# Designing an antibody Fv against the mRNA interferase RelE

Target, RelE from the Terrabacteria group (possibly a single domain of the protein): MNYKLSFIKEAIQDYKALDGSQRKIVDKALKRILINPLPNTEGGYGKPLSNLSDSKLAGLMKIKLKSSGLRIVYKLEKSDDEVLVIIIGARAESKVYKDAEKRVAKLED

Starting Fv: VH: QVQLVQSGAEVKKPGASVKVSCKAFGYTFTKYYIHWVRQAPGQGLEWVGWISDDGRKTNYAQKFQGRVTMTRDTSISTAYMELSRLRSDDTAVYYCAREDPRSVTFDIWGQGTMVTVSS VL: DIQMTQSPSSVSASVGDRVTIACRASESISAFLNWYQQRPGKAPQLLIYAASSLESGVPSRFSGSGSGTDFTLTINSLQPEDFATYYCQQIFSSNFTFGGGTKLEIK

Predicted structure:
Amino acid sequence: MNYKLSFIKEAIQDYKALDGSQRKIVDKALKRILINPLPNTEGGYGKPLSNLSDSKLAGLMKIKLKSSGLRIVYKLEKSDDEVLVIIIGARAESKVYKDAEKRVAKLED
Amino acid sequence: QVQLVQSGAEVKKPGASVKVSCKAFGYTFTKYYIHWVRQAPGQGLEWVGWISDDGRKTNYAQKFQGRVTMTRDTSISTAYMELSRLRSDDTAVYYCAREDPRSVTFDIWGQGTMVTVSS
Amino acid sequence: DIQMTQSPSSVSASVGDRVTIACRASESISAFLNWYQQRPGKAPQLLIYAASSLESGVPSRFSGSGSGTDFTLTINSLQPEDFATYYCQQIFSSNFTFGGGTKLEIK
Repeated sequence: MNYKLSFIKEAIQDYKALDGSQRKIVDKALKRILINPLPNTEGGYGKPLSNLSDSKLAGLMKIKLKSSGLRIVYKLEKSDDEVLVIIIGARAESKVYKDAEKRVAKLED
Repeated sequence: QVQLVQSGAEVKKPGASVKVSCKAFGYTFTKYYIHWVRQAPGQGLEWVGWISDDGRKTNYAQKFQGRVTMTRDTSISTAYMELSRLRSDDTAVYYCAREDPRSVTFDIWGQGTMVTVSS
Repeated sequence: DIQMTQSPSSVSASVGDRVTIACRASESISAFLNWYQQRPGKAPQLLIYAASSLESGVPSRFSGSGSGTDFTLTINSLQPEDFATYYCQQIFSSNFTFGGGTKLEIK
């Protein structure tokens, strides 16, 4: 219930590119995600980007904000109670997956 | 042990230059931006600038434009800050700090380098 | 440049007290604000990121709140080790501006 929120550098740039009304929509969605960040298969609202446990996209969820056409992609780190925002913005479905994989790869240790 | 270790204290005369080093240990140096922050005696923290993870980009606070140069040498995991045309009000402790890209925080700081500028 | 204004510049308090420190940005920075603690003679240490997220290992008596332009750091039940200077930092622009600091002193 007390999830931490963080943003990768690219997600901060995505947020800065939003106009004021889009930011209000995103801010509200992020609050909802922090209340229940679980995947839709576990009673949450997030759509998993991959069902494969060894995929680079494992643990990533997507929420589409239908009123604006925006998407939020986040990674849920249950062990740290953390929601890590990866992508914010409008993107075609295939580009969401490609951009998510690229951004997450930069965070690998 | 993840840490940043800085070069020792410097005493300089006005008009001179100083180059402070910041050596990284225990992590992949080339994955992280390095920032420089200074603190005059009894004063607050002042952001000086950053150098990107690959060293190709820098960004300096306006008051330091034209006087500061930040570089890095990946072969020895070391970042540098050089400040030229020193003035007495450049007397400060200079810190290097690592930017964590997951949270955009300064999660690891060097111990600081005192630079004293006096006649 | 985004200016960060902290208040008060200093505060006197006793062990066990609750203290609130304010930070105001000159323009909206959403939740892109960090808090640092600096003990005398030491480098700063990260306390809070993204306005309200506690760094690993930081005691739960520390909390942060706010978004937009107005932010607070709260310390519940002060301990002797909490007497230090506290800095906010915005990371919304490419220039990572700090607040002027708030020195927390023992009464």

The site on RelE combined strand residues (K4 to F7, E77, E82, L84), helical residues (including K9, I12, Y15, K16, D27 and L107) and the loop residues I8, E108 and D109. It offered hydrophobic side chains interspersed with charges of both signs.

All structures and binding outcomes here were predicted by computation, and none was measured in an experiment. Binder residues carry the prefix VH or VL, and residues without one belong to RelE. Numbering is sequential along each chain and follows no antibody scheme. In each round, a script edited the best design so far.

## Round 1: VH S103G, VL S30G, VL Y49S and VL I91F

Together, these edits reduced predicted binding, and the starting design was kept. The framework residue VL Y49 had rested against S6 and hydrogen-bonded to E82, whereas serine only grazed K4 and L5. In CDR-L1, VL G30 gave up the serine's hydrogen bond and packing with Y15. VL F91 made closer contact with I12, and VH position 103 remained marginal. The losses at VL positions 30 and 49 may have outweighed the new packing, but the edits were not separated.

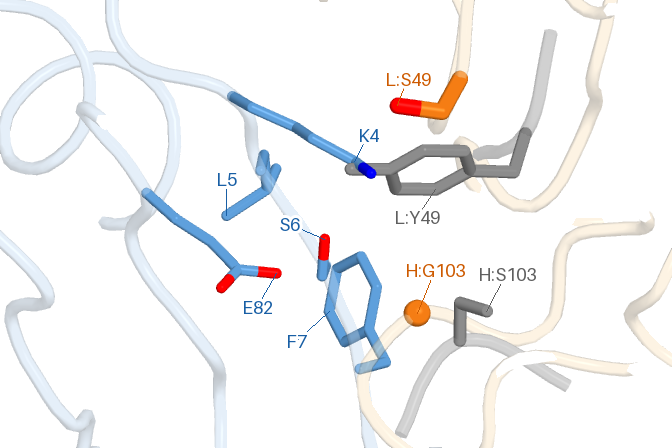
VL Y49S and VH S103G near RelE K4, L5, S6, F7 and E82, with old side chains in gray, new ones in orange and target residues in blue. The close-ups each come from a single predicted structure, whose polar contacts are dashed; the discussion ignores those that don't recur across predictions.

## Round 2: VL F92L

VL F92L gave a predicted gain and was carried forward. Like the phenylalanine, this CDR-L3 leucine lay against Y15 and K16, although its backbone no longer hydrogen-bonded to K16.

Elsewhere, VL S30 switched its hydrogen bond from Y15 to D27, VL A50 met L5, and VH K31 traded a bond to the E108 backbone for packing against D109. A smaller hydrophobic side chain may have let the Fv settle better against the helix.

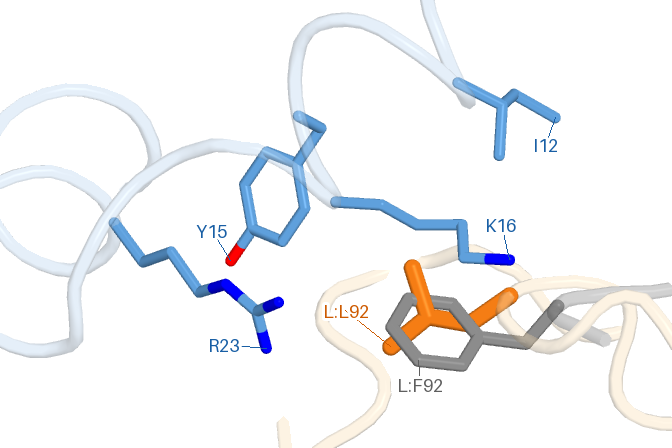
VL F92L beside RelE I12, Y15, K16 and R23.

## Round 3: VL S94D

Predicted binding improved with VL S94D, which joined VL F92L in the best design so far. The CDR-L3 serine had only brushed K16, while aspartate formed a salt bridge with it. VH E99 also gained packing against K9. The likeliest explanation was the negative charge now placed beside a target lysine.

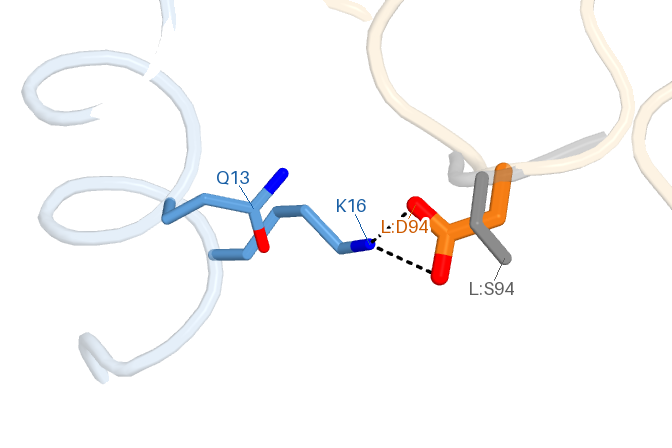
VL S94D beside RelE Q13 and K16.

## Round 4: VH R102Q, VL F32Y, VL L54F and VL F96P

This combination caused a large predicted loss and was discarded. The variant could not be placed reliably on RelE, so its contacts were unknown.

In the best design so far, VH R102 in CDR-H3 formed a salt bridge with E77, lay against L107 and hydrogen-bonded through its backbone to S6. VL F32 in CDR-L1 covered F7, I12 and Y15. The VL L54 backbone bonded to K4, and VL F96 had no stable contact. Removing the arginine's charge, adding a hydroxyl at a hydrophobic patch or constraining CDR-L3 with proline could each have contributed.

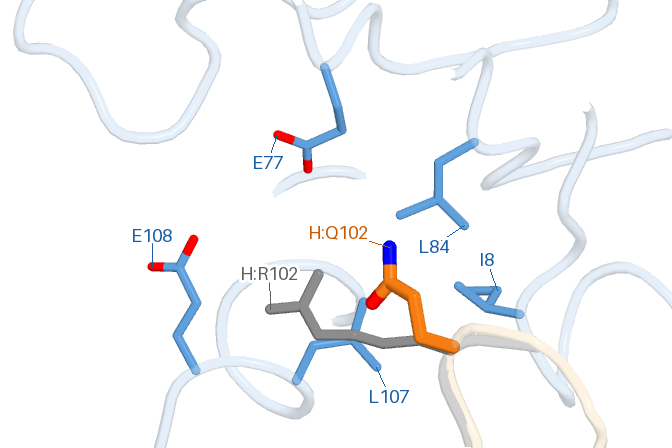
VH R102Q, with the variant overlaid on the earlier design's pose, near RelE I8, E77, L84, L107 and E108.

## Round 5: VH R102F, VL F32R, VL Y49R and VL I91T

Predicted affinity was far lower with these edits, and none was kept. No dependable binding arrangement emerged, leaving only the old contacts to reason from. Phenylalanine could not replace the VH R102 salt bridge to E77, and VL F32R put a charge where a ring had covered hydrophobic residues. The other edits altered the side chains that had met S6 and E82 (VL Y49) and I12 (VL I91). Any of these changes might have mattered.

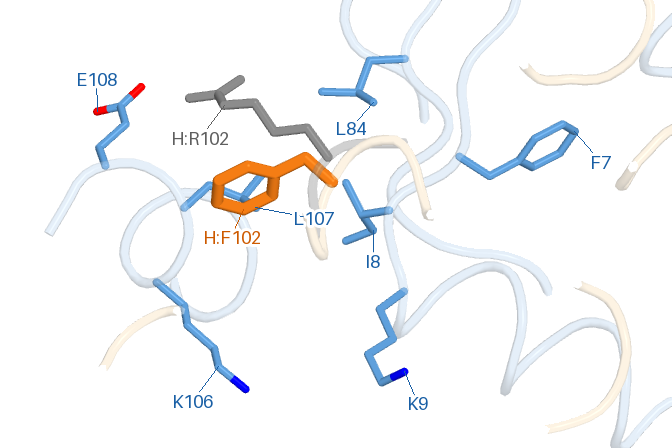
VH R102F, with the variant superimposed on the earlier design's pose, near RelE F7, I8, K9, L84 and L107.

## Round 6: VH T30A

VH T30A left predicted binding essentially unchanged and was not adopted. Neither threonine nor alanine at this CDR-H1 position made lasting contact with RelE, so there was probably little to gain or lose.

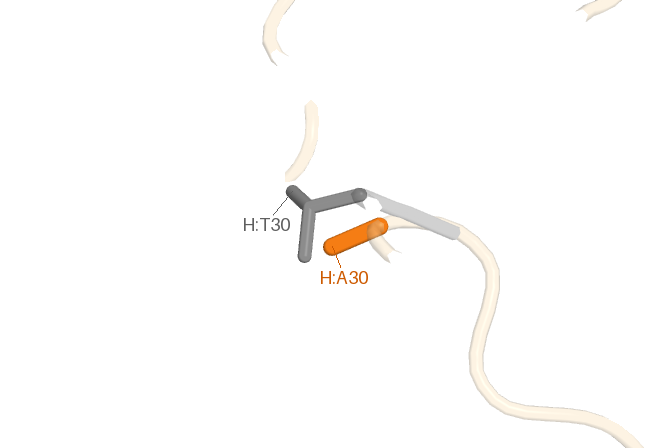
VH T30A, with no RelE residue close enough to be drawn.

## Round 7: VH S103T, VL S53N, VL L54T and VL D94S

These edits were predicted to be very harmful and were dropped. Returning VL position 94 to serine removed the K16 salt bridge. In CDR-L2, VL T54 lost the backbone hydrogen bond to K4, while VL N53 preserved the serine's contacts with K4 and the L5 backbone. VH T103 still only skimmed S6 and F7.

The bonds from VH R102 to S6 and from VL Y49 to E82 also disappeared, as did VL A50 packing against L5. Undoing round 3 probably explained part of the loss, but the rest could not be assigned to one edit.

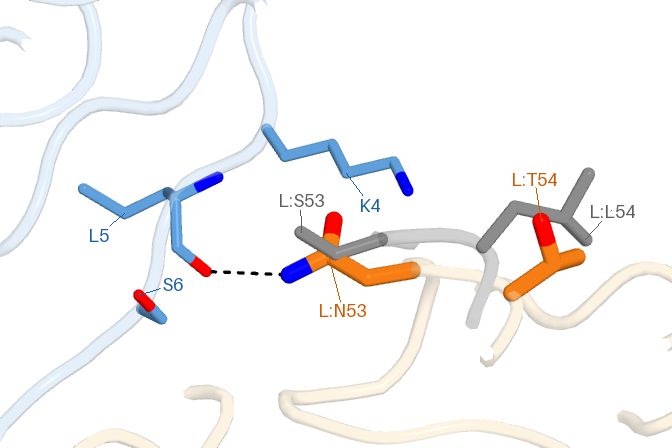
VL S53N and VL L54T beside RelE K4, L5 and S6.

## Round 8: VH P101L

With VH P101L, predicted affinity stayed about the same, and the best design so far was retained. The CDR-H3 proline had shared a backbone-to-backbone hydrogen bond with K9. Leucine instead made glancing contact with I8, K106 and L107, and VH E99 lost its packing against K9. The lost contacts were apparently either minor or offset by the new ones.

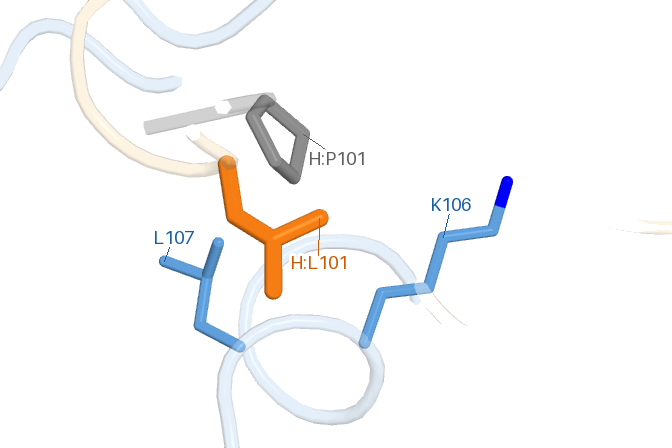
VH P101L beside RelE K106 and L107.

## Round 9: VL Y49E

VL Y49E reduced predicted binding and was rejected. Glutamate packed against K4, formed a salt bridge with it and hydrogen-bonded to S6, but the tyrosine's packing with S6 and bond to E82 were gone. CDR-H3 also loosened: VH E99 lost packing with K9, and the backbone bonds from VH P101 to K9 and VH R102 to S6 disappeared.

A new salt bridge was therefore not enough. The tyrosine may have helped seat both chains on the target, which would also fit the result with serine in round 1.

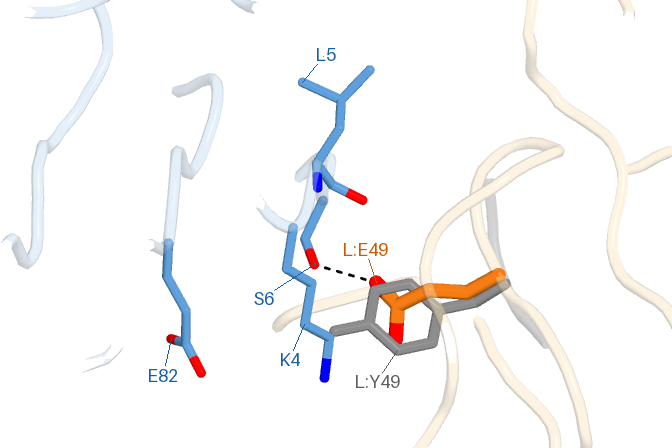
VL Y49E among RelE K4, L5, S6 and E82.

## Round 10: VH R102Q, VL S30T, VL F32L and VL L92D

A large predicted loss followed these edits, which were set aside. The modelled complex was too uncertain for new contacts to be read. VL L92D introduced a charge where leucine had packed against Y15 and K16, and VL S30T altered the hydrogen-bond partner of D27.

As in rounds 4 and 5, both VH R102 and VL F32 had been replaced. This suggested that at least one was an anchor, although neither was edited alone.

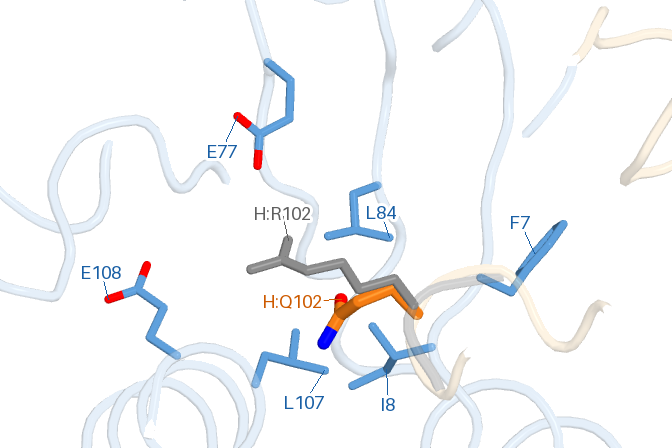
VH R102Q, with the variant placed on the earlier design's pose, near RelE F7, I8, E77, L84, L107 and E108.

## Round 11: VH D53E, VH R56G, VH P101L and VL A31V

Predicted affinity was higher with this set, and all four edits were carried forward. VL V31 in CDR-L1 reached F7, where alanine had made no stable contact. VH L101 packed against L107 in place of the proline's backbone bond to K9. The CDR-H2 positions, VH 53 and VH 56, had no lasting contact before or after.

VH T28 and VH Y32 gained hydrogen bonds to D109 and VH R102 met L84, while packing was lost between VH E99 and K9 and between VL A50 and F7. Better hydrophobic coverage was a plausible cause, but no single edit could be credited, and VH P101L alone had been neutral.

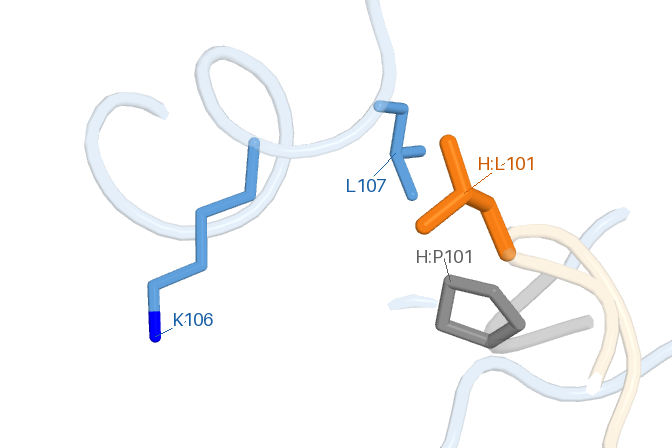
VH P101L next to RelE K106 and L107.

## Round 12: VL S30T

On its own, VL S30T was predicted to be harmful, so serine stayed. By this stage, the serine hydrogen-bonded to both Y15 and D27. Threonine kept the bond and packing with Y15 but lost D27, and VL A50 came away from L5. A new salt bridge from VH R102 to E108 did not make up the difference. The extra methyl group may have kept the hydroxyl from facing both partners.

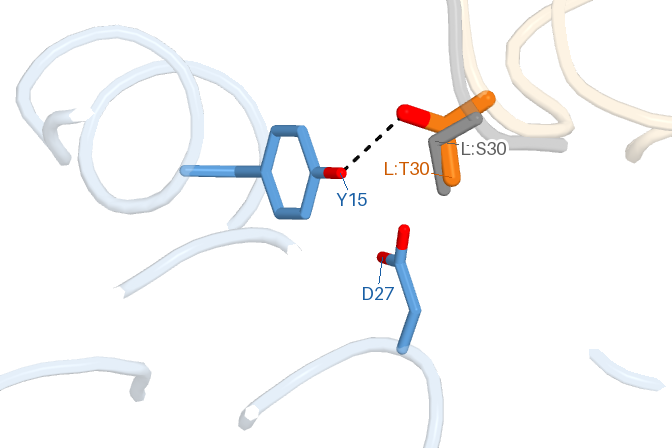
VL S30T beside RelE Y15 and D27.

## Round 13: VL F96Y

VL F96Y made no appreciable difference to predicted binding and was not kept. The CDR-L3 phenylalanine had scarcely reached K9, whereas tyrosine hydrogen-bonded to it, and VH E99 regained packing there. The added contacts did not explain the flat result, though a new hydrogen bond often only replaces one made with water.

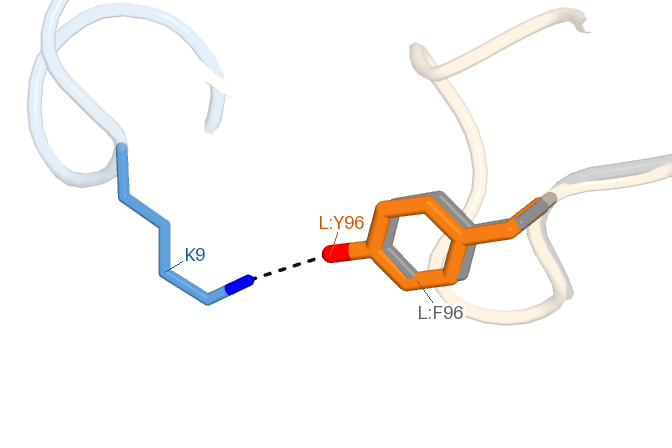
VL F96Y beside RelE K9.

## Round 14: VH Y32K

Predicted binding was about the same after VH Y32K, and the tyrosine was retained. This CDR-H1 residue had packed against D109 and hydrogen-bonded to it. Lysine found no steady partner despite its complementary charge, suggesting that the tyrosine's contact contributed little.

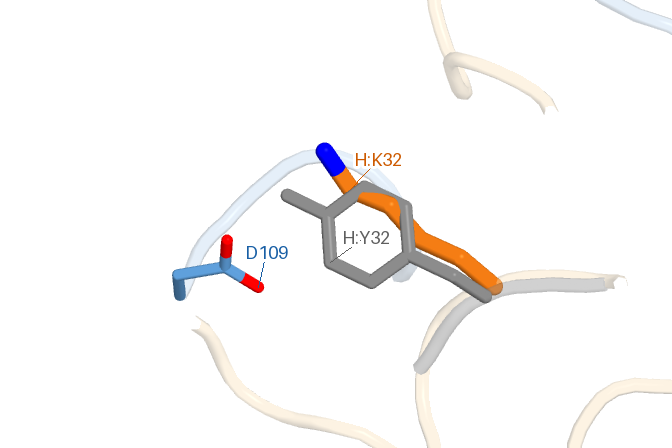
VH Y32K near RelE D109.

## Round 15: VH Y32H

VH Y32H was predicted to be harmless but offered no gain, and it was not adopted. Histidine kept only a faint contact with D109, without the tyrosine's hydrogen bond. Like the lysine result, this pointed to a tolerant position, perhaps because D109 lay at the very end of the target chain.

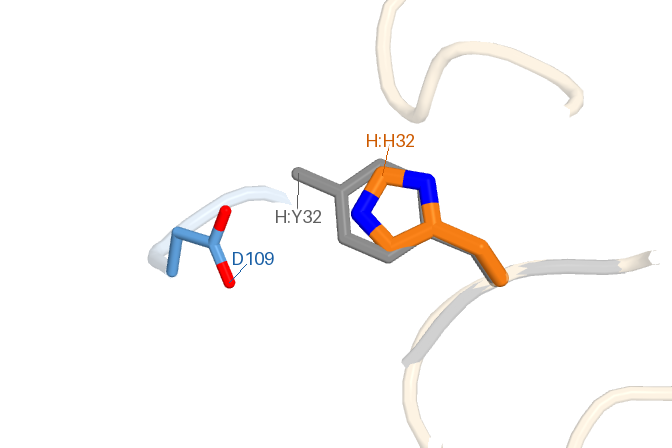
VH Y32H near RelE D109.

## Round 16: VH E99N

VH E99N left predicted affinity roughly level, so glutamate stayed. Asparagine at this CDR-H3 position lost the salt bridge to K9 and made no stable replacement, while VH L101 gained contact with D109. Either that packing compensated or the charge pair was worth little, in contrast to the one added at K16 in round 3.

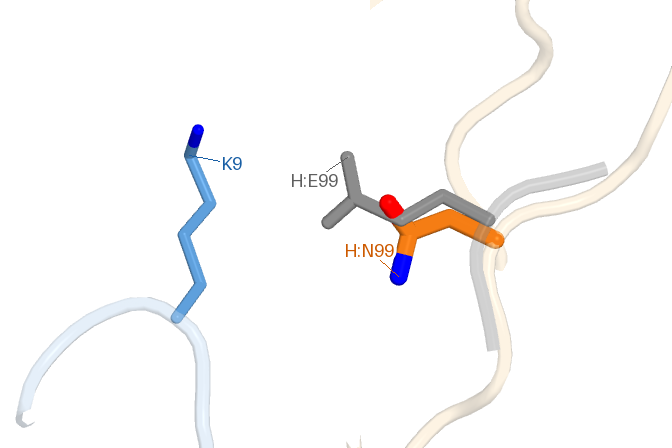
VH E99N near RelE K9.

## Round 17: VH L101M

Neither a predicted gain nor a loss came from VH L101M, and leucine was kept. Methionine lay against L107 as leucine had, so either hydrophobic side chain seemed adequate. VH T28 and VH Y32 lost their hydrogen bonds to D109 while VH K31 formed a salt bridge with it, again suggesting interchangeable contacts at that end of RelE.

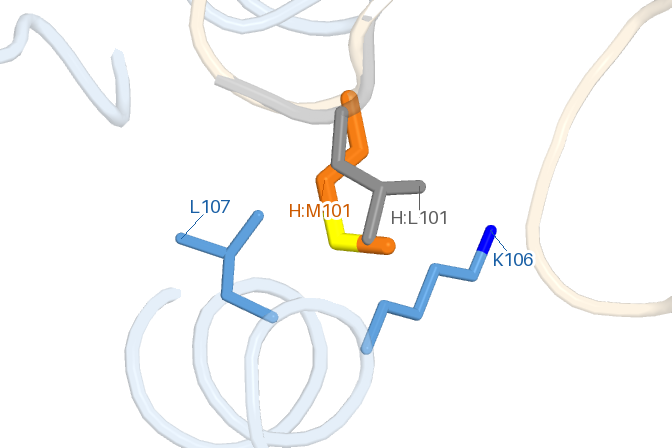
VH L101M beside RelE K106 and L107.

## The final design

The best design overall came from round 11. It carried VH D53E, VH R56G, VH P101L, VL A31V, VL F92L and VL S94D. Its predicted binding was greatly improved over the start, and its interface was modelled with confidence.

Final Fv: VH: QVQLVQSGAEVKKPGASVKVSCKAFGYTFTKYYIHWVRQAPGQGLEWVGWISEDGGKTNYAQKFQGRVTMTRDTSISTAYMELSRLRSDDTAVYYCAREDLRSVTFDIWGQGTMVTVSS VL: DIQMTQSPSSVSASVGDRVTIACRASESISVFLNWYQQRPGKAPQLLIYAASSLESGVPSRFSGSGSGTDFTLTINSLQPEDFATYYCQQILSDNFTFGGGTKLEIK

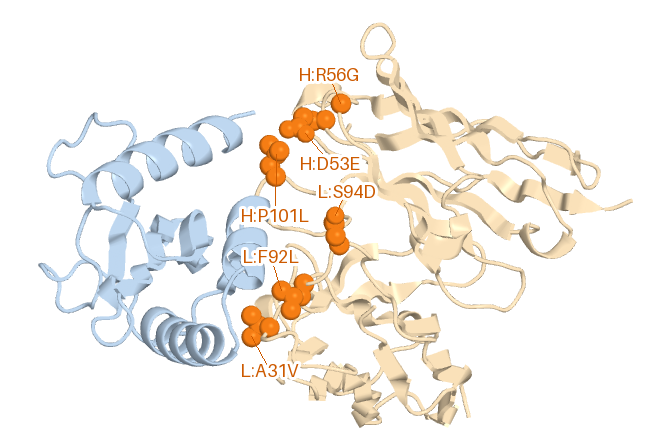
The whole final complex, with RelE in pale blue, the Fv in pale orange and side chains that differ from the start as orange spheres.

## What RelE wants from a binder

The predictions favored hydrophobic cover over F7, I12 and Y15, supplied by VL V31, VL F32, VL I91 and VL L92, with leucine preferred to phenylalanine at the last of these. Beside that patch, they favored serine at VL position 30, bonding to Y15 and D27. Aspartate at VL position 94 was also preferred, although its salt bridge to K16 was not among the final model's main contacts.

Along the strands, the favored design kept VL Y49 against L5, S6 and E82, CDR-L2 against K4 and L5, and VH R102 against E77 and L84. The evidence for an arginine at VH position 102 and a phenylalanine at VL position 32 came only from combined edits, but every variant replacing both suffered a large predicted loss.

The predictions were more permissive around K9, L107 and D109, where the single edits at VH positions 32, 99 and 101 and VL position 96 changed little. They argued against glutamate at VL position 49, threonine at VL position 30, and replacing VH R102 and VL F32 together. An added polar contact was no guarantee of a predicted gain, especially when it displaced existing packing or hydrogen bonds.